Q: A phenylalanine sits on a loop beside the helices of this site, on a DUF6818 domain-containing protein from Phytophthora. How does the starting nanobody meet that surface?

Target: MVQRGRRAGYHNYSVNEQMLLCTVAAEVKPLGRNMWEEVALEYNSRRGRSWLERDYDSLRRKFRNLYGKTKPTGNNDGFPPKLRPIALAHEVQYAIEMKGGAHVA

Starting nanobody: QVQLVESGGGLVQAGGSLRLSCAASGSISSIFIMGWYRQAPGKERELVAAIGSLSGRTYYADSVKGRFTISRDNAKNTVYLQMNSLKPEDTAVYYCAADDSLTLERYWGQGTQVTVSS

Co-folded model of the target and the binder:
């Protein structure tokens, strides 16, 4: 056994995977687990042929990881490509919160 | 699919101000971030400022913080760059850019020249 434990098959999300995740999340605007299962169905139906299938929990955790990244430094680095998914995740999370606020109200 | 039209560039004395505009048209419903980049002669294009299309969250290069303000008029699908306290080192061609989540493309305008004289 070369792989350690239950992390066999765990892979980082590529930029394209991150962009698809955020795009699907923008369309669904998930407020709870059932809607994250909807995100998973849609993500997996659109994923690239070589991409791993992702369950709803992996997608939800990755999304929270993306929008939880803060502080783009901007210190003459410009806007590096890996920050595009982070910026999109922030916009999507804002939309989700607006939907949730209208729902609560 | 996305067209960006910049305006507002020109010649200005150091310490002066300019306001750039960038109007977006076409298939713009999936644009999630818009911004301004600049390129001075012999240098690479660099980010100046960006704004989130929905949240209005702003991003600035350190060299312009406190002097430049990016803003958006949602009704017009237009972003602005207010440039105050201009310095000769701000001289560059300024480009509007928009990032699309569906096509994964970054769209660019044609650029507008800003020249700051001492």
């Amino acid at each position: 056994m070369v792989q350690r434990g239950r992390r066999a098959g765990y892979h980082n999300y590529s930029v394209n995977e991150q962009m698809l995740l955020c795009t699907v999340a923008a369309e669904v605007k998930p407020l709870g687990r059932n809607m994250w299962e909807e995100v998973a169905l849609e993500y997996n139906s659109r994923r690239g042929r070589s991409w791993l299938e992702r369950d709803y929990d992996s997608l939800r955790r990755k999304f929270r990881n993306l929008y939880g990244k803060t502080k783009p430094t901007g210190n003459n680095d410009g806007f590096p490509p890996k920050l595009r998914p982070i910026a999109l995740a922030h916009e999507v999370q804002y939309a989700i919160e607006m939907k949730g606020g209208a729902h609560v109200a | 699919q996305v067209q960006l039209v910049e305006s507002g560039g020109g010649l200005v004395q150091a310490g002066g101000s300019l306001r750039l505009s960038c109007a977006a048209s076409g298939s713009i419903s999936s644009i999630f971030i818009m911004g301004w980049y600049r390129q001075a002669p012999g240098k690479e294009r660099e980010l100046v400022a960006a704004i989130g299309s929905l949240s209005g969250r702003t991003y600035y290069a350190d060299s312009v913080k406190g002097r430049f303000t990016i803003s958006r008029d949602n009704a017009k699908n237009t972003v602005y760059l207010q440039m105050n306290s201009l310095k000769p080192e701000d001289t560059a061609v300024y480009y509007c850019a928009a990032d699309d989540s569906l096509t994964l493309e970054r769209y660019w305008g044609q650029g507008t020249q800003v020249t700051v004289s001492s």

A: Binder Leu47 and Tyr59 rest against that residue, target Phe79. CDR2 also reaches target Glu91, while CDR1 and CDR3 meet target Met19 and Arg84. Numbering is sequential along each chain, not an antibody scheme. All structures and binding changes here are computed, with no measurement to confirm them.

Q: Take G52F, S55T and L102I. In CDR2, Gly52 grazes target Glu91, while Ser55 hydrogen-bonds to it and touches target Tyr94. In CDR3, Leu102 brushes target Thr23.

A: This mutant ranks far higher and becomes the baseline. The pose shifts: Phe52 lies against target Phe79, Ala87 and Glu91, Thr55 keeps a hydrogen bond to Glu91, and Ile102 meets Thr23. Framework Leu47 gains a backbone hydrogen bond with target Asn76. The ring plausibly fills empty space, though the swaps share the credit.

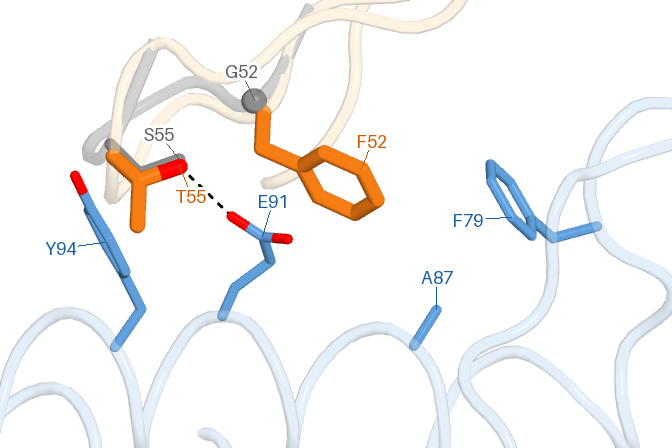
G52F and S55T near target Phe79, Ala87, Glu91 and Tyr94, with old side chains gray, new ones orange and target residues blue. In every panel, a dashed line is a polar contact in that particular model; the text goes by what most predictions agree on, which may be fewer bonds.

Q: What about L54R with R57K in CDR2? Leu54 contacts target Ala26, Glu91, Val92 and Ala95. Arg57 salt-bridges target Glu91 and touches Tyr94.

A: The modelled interface deteriorates sharply, and no reliable pose emerges. A charge at 54 may suit that largely nonpolar patch poorly.

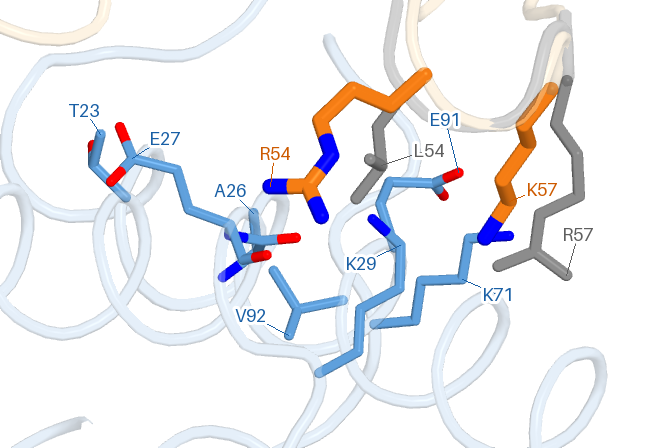
L54R and R57K near target Ala26, Lys71, Glu91 and Val92.

Q: And F52I with Y59V? Phe52 covers target Phe79, Ala87 and Glu91. Tyr59 lies along target Thr73 and Gly74, hydrogen-bonding to the Thr73 backbone.

A: The pair ranks far lower, without a dependable pose. Smaller, branched side chains may not reach what the rings cover.

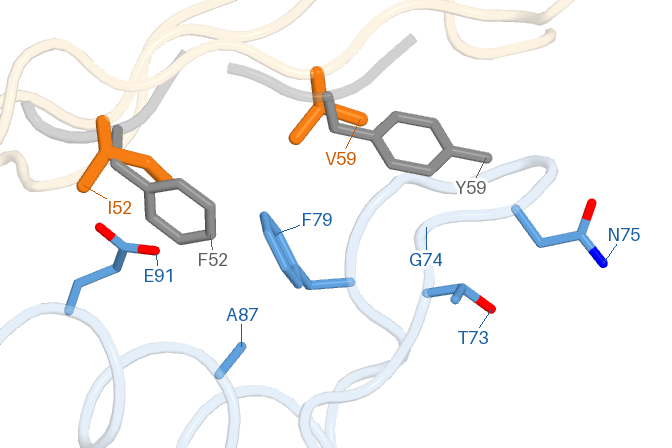
F52I and Y59V near target Thr73, Gly74, Phe79 and Ala87.

Q: How does Y59G fare alone, at that same contact with target Thr73 and Gly74?

A: It is predicted to weaken binding greatly. Gly59 makes no lasting contact, suggesting that the tyrosine side chain helps hold this loop.

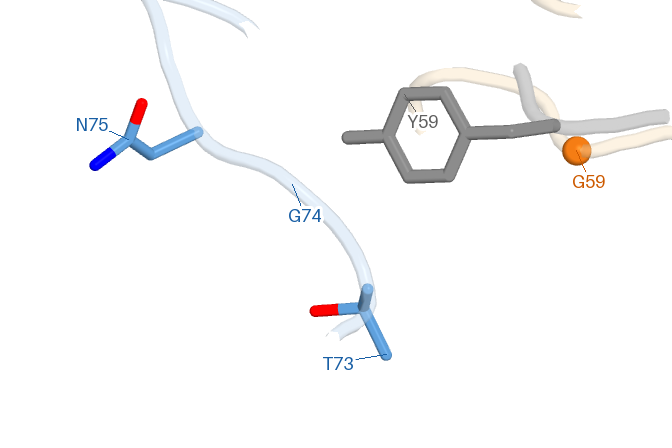
Y59G near target Thr73, Gly74 and Asn75.

Q: Consider R57K with Y59R, changing the partners of target Glu91 and Thr73.

A: This ranks far below the baseline and cannot be placed reliably. With target Lys71 nearby, extra positive charge may be unwelcome.

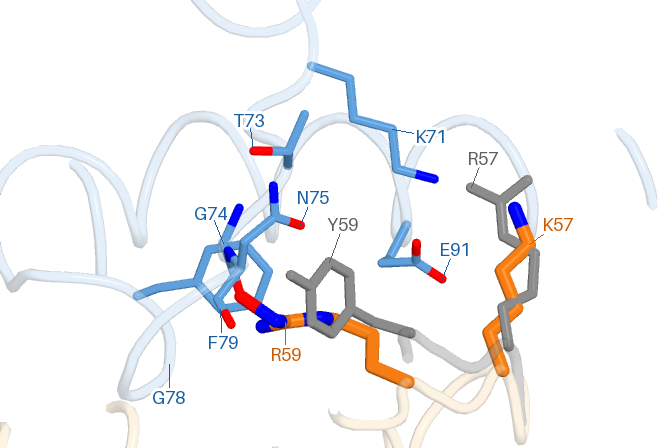
R57K and Y59R near target Lys71, Thr73 and Glu91.

Q: What of L54I with S101M? Leu54 sits on the target's Ala26 patch, and CDR3 Ser101 hydrogen-bonds to target Thr23.

A: Together they are expected to hurt badly. Ile54 only skims the patch, and Met101 touches Thr23 without the hydrogen bond. Either loss could be responsible.

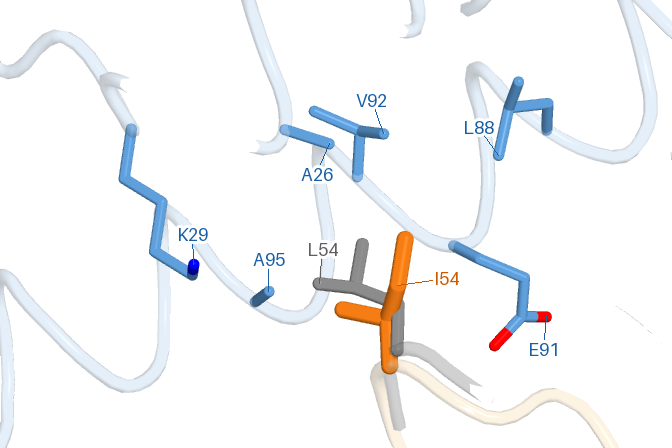
L54I near target Ala26, Leu88, Val92 and Ala95.

Q: Suppose those positions take L54F and S101H, alongside R106N. CDR3 Arg106 hydrogen-bonds to the target's Asp77 backbone and lies near its Arg84.

A: The mutant ranks much lower. No trustworthy pose results, so contacts cannot explain the drop.

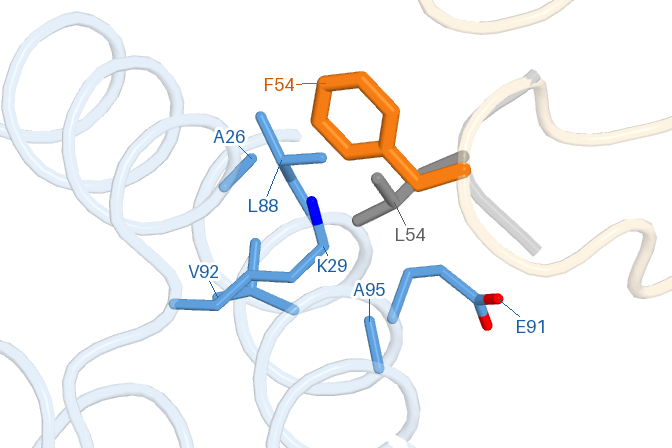
L54F near target Ala26, Val92 and Ala95.

Q: How about L54K, R57N and L104V? Besides the target's Ala26 patch and the Glu91 salt bridge, this involves Leu104, which touches target Met19 and hydrogen-bonds through its backbone to target Arg84.

A: Predicted binding weakens steeply, and the pose is uncertain. Lysine on a nonpolar patch and a missing charge at 57 are both plausible causes.

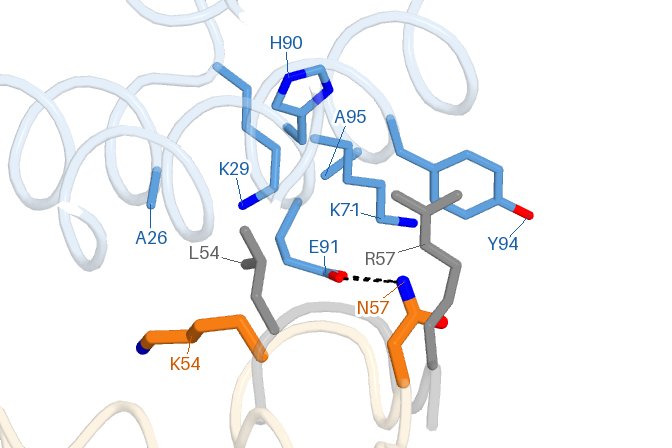
L54K and R57N near target Ala26, Glu91 and Tyr94.

Q: And Y59W with L104G, where the old residues meet the target's Thr73 loop and Met19?

A: The ranking is about level, and the baseline stays. Trp59 rests on target Gly74 and Asn75, while Gly104 hardly reaches Arg84. Another aromatic ring apparently serves at 59, although opposing effects could be cancelling.

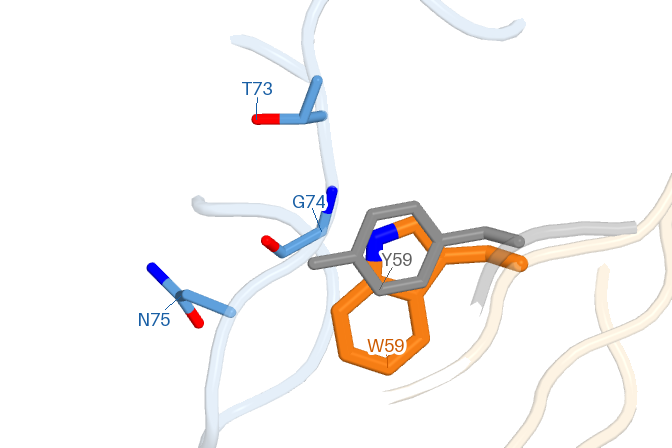
Y59W near target Thr73, Gly74 and Asn75.

Q: What does I102L do, restoring leucine where Ile102 touches target Thr23?

A: The modelled interface is essentially unchanged, so Ile102 remains. Leucine touches Thr23 too, which suggests that the earlier gain comes from G52F, S55T or both.

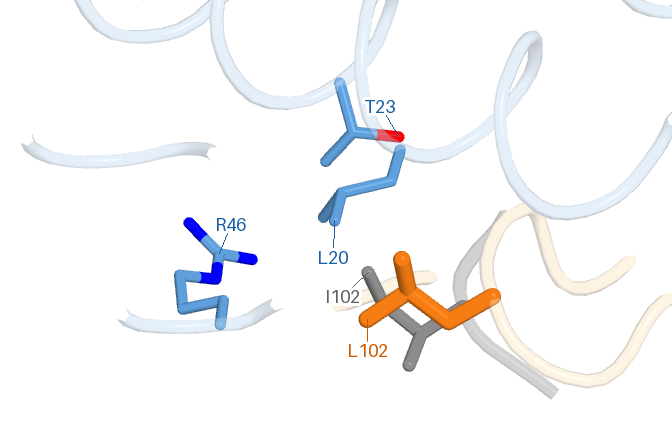
I102L near target Leu20, Thr23 and Arg46.

Q: In CDR1, Phe32 nestles against target Met19, Arg84 and Leu88. What happens with F32W?

A: The modelled interface improves, making this the baseline. Trp32 keeps those neighbours and adds target Ala87, which binder Phe52 gives up. The larger ring probably covers this helical surface more fully.

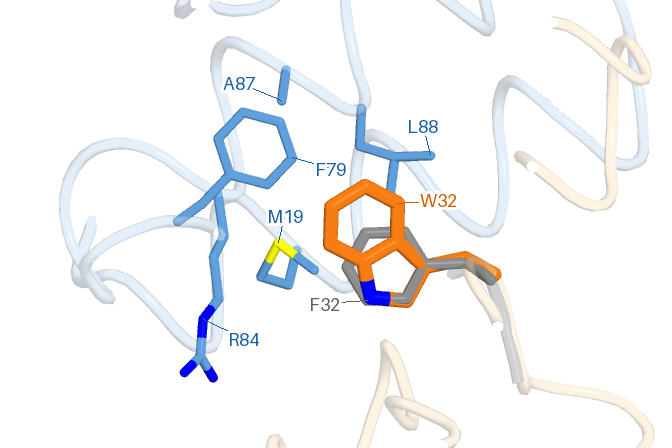
F32W near target Met19, Arg84, Ala87 and Leu88.

Q: What about L54Q with T55I? Leu54 now touches target Ala26, Val92 and Ala95, and Thr55 hydrogen-bonds to target Glu91.

A: They rank far lower, with no convincing pose. The chemistry looks mismatched: glutamine brings polarity to a nonpolar patch, and isoleucine has no hydroxyl for Glu91.

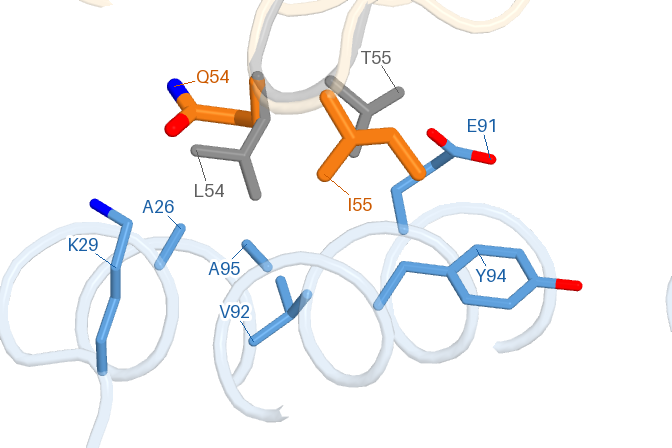
L54Q and T55I near target Ala26, Glu91, Val92 and Tyr94.

Q: And L54N alone, on that same patch?

A: It is expected to hurt severely. Asn54 merely grazes target Ala26 and loses Val92 and Ala95, pointing to the value of leucine's nonpolar fit.

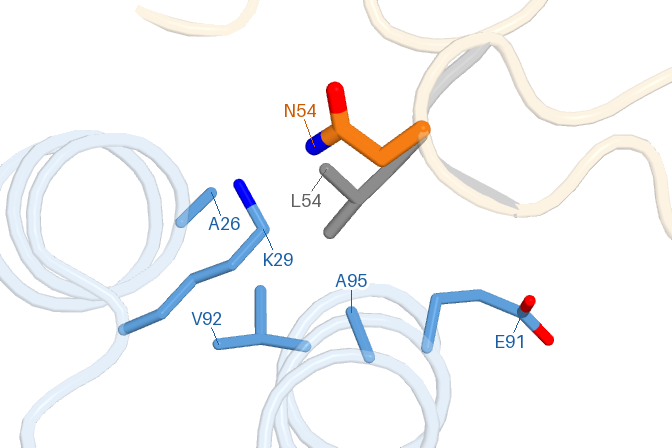
L54N near target Ala26, Val92 and Ala95.

Q: Take I33L with S53I. CDR1 Ile33 touches target Phe79, while CDR2 Ser53 has no stable target contact.

A: This mutant ranks higher, and both swaps join the baseline. Leu33 still touches Phe79, Ile53 finds no steady partner, and binder Tyr59 regains target Gly74. The contacts offer no clear explanation.

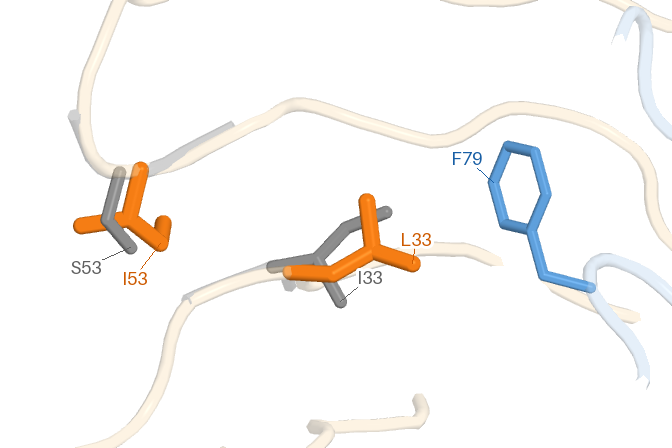
I33L and S53I with target Phe79.

Q: How do Y59L, S101I and L104F fare? Tyr59 hydrogen-bonds to the target's loop backbone and Ser101 to its Thr23, while Leu104 touches its Asn16 and Met19.

A: The modelled interface deteriorates greatly. Leu59 leaves Thr73 and Gly74 for target Phe79, Ile101 touches target Thr23 and Leu88, and Phe104 keeps leucine's partners. Losing the ring at 59 and those hydrogen bonds may outweigh the new packing.

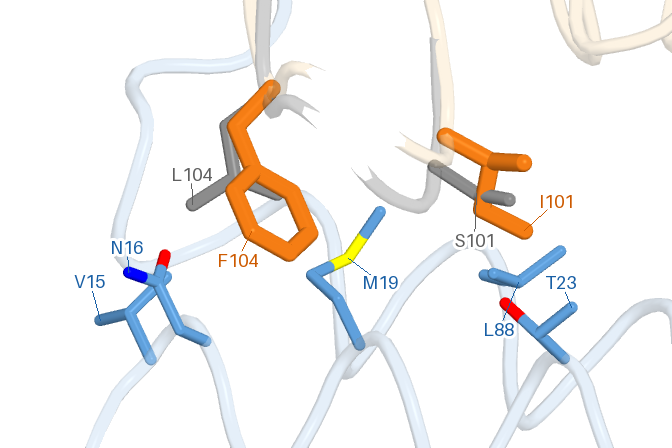
L104F and S101I near target Asn16, Met19, Thr23 and Leu88.

Q: What of S29D, I31T and D99E? Ser29 and Ile31 in CDR1 lack steady target contacts, and CDR3 Asp99 just brushes target Arg84.

A: The combination ranks lower. Glu99 gains a salt bridge to Arg84 and Thr31 meets target Thr23, but Asp29 approaches target Glu27, and Trp32 loses target Met19, Arg84 and Ala87. Repulsion between the acids or disturbed tryptophan packing may be the cost.

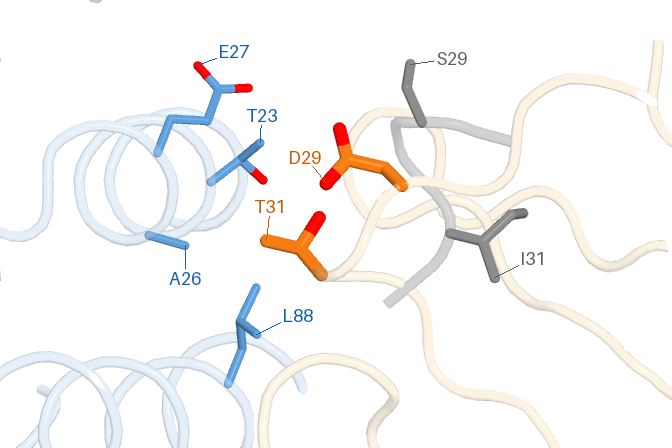
I31T and S29D near target Thr23 and Glu27.

Q: And F52M, I53S and I102L? Phe52 touches target Phe79 and Glu91, Ile53 has no steady partner, and Ile102 meets target Thr23.

A: These are predicted to weaken binding greatly. The swapped positions keep their partners, but binder Leu54 loses target Ala26, and Tyr59 trades target Gly74 for Lys71 and Glu91. Since I102L alone changes little, altered CDR2 seating is the likelier cause.

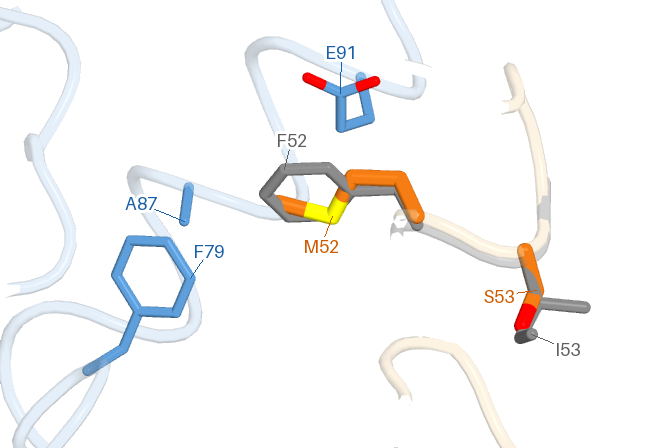
F52M and I53S near target Phe79, Ala87 and Glu91.

Q: Which design ranks highest overall?

A: The one carrying F32W, I33L, G52F, S53I, S55T and L102I. It ranks far above the start, with a confidently predicted interface.

Final nanobody: QVQLVESGGGLVQAGGSLRLSCAASGSISSIWLMGWYRQAPGKERELVAAIFILTGRTYYADSVKGRFTISRDNAKNTVYLQMNSLKPEDTAVYYCAADDSITLERYWGQGTQVTVSS

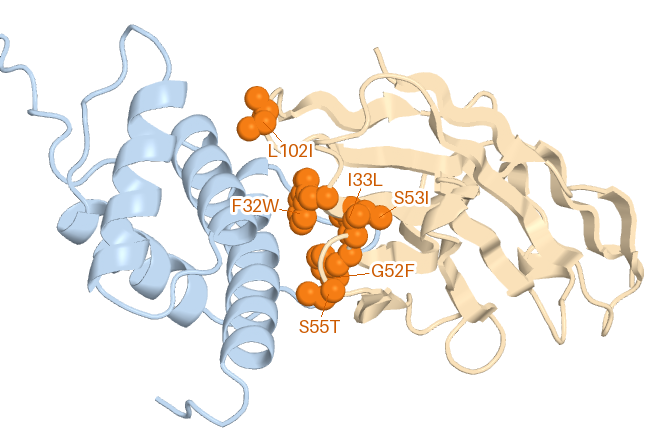
The whole final complex, target pale blue and binder pale orange, with side chains that differ from the start as orange spheres.

Q: What does this target want from a binder?

A: The predictions favor well-fitted nonpolar and aromatic side chains. Single swaps support tryptophan at 32 against target Met19, Arg84, Ala87 and Leu88, leucine at 54 against target Ala26, Val92 and Ala95, and tyrosine at 59 along the target's Thr73 loop.

Combined swaps give less direct support to phenylalanine at 52 beside target Phe79, the binder pair Leu33 and Ile53, Thr55 and Arg57 as polar partners for target Glu91, and Ser101 for target Thr23. Position 102 accepts leucine or isoleucine, and 59 may accept tryptophan.

The predictions disfavor polar residues at 54, where even other nonpolar choices appear only in lower-ranking mutants. They also argue against removing the rings at 52 and 59 and, more tentatively, against placing an acid near target Glu27.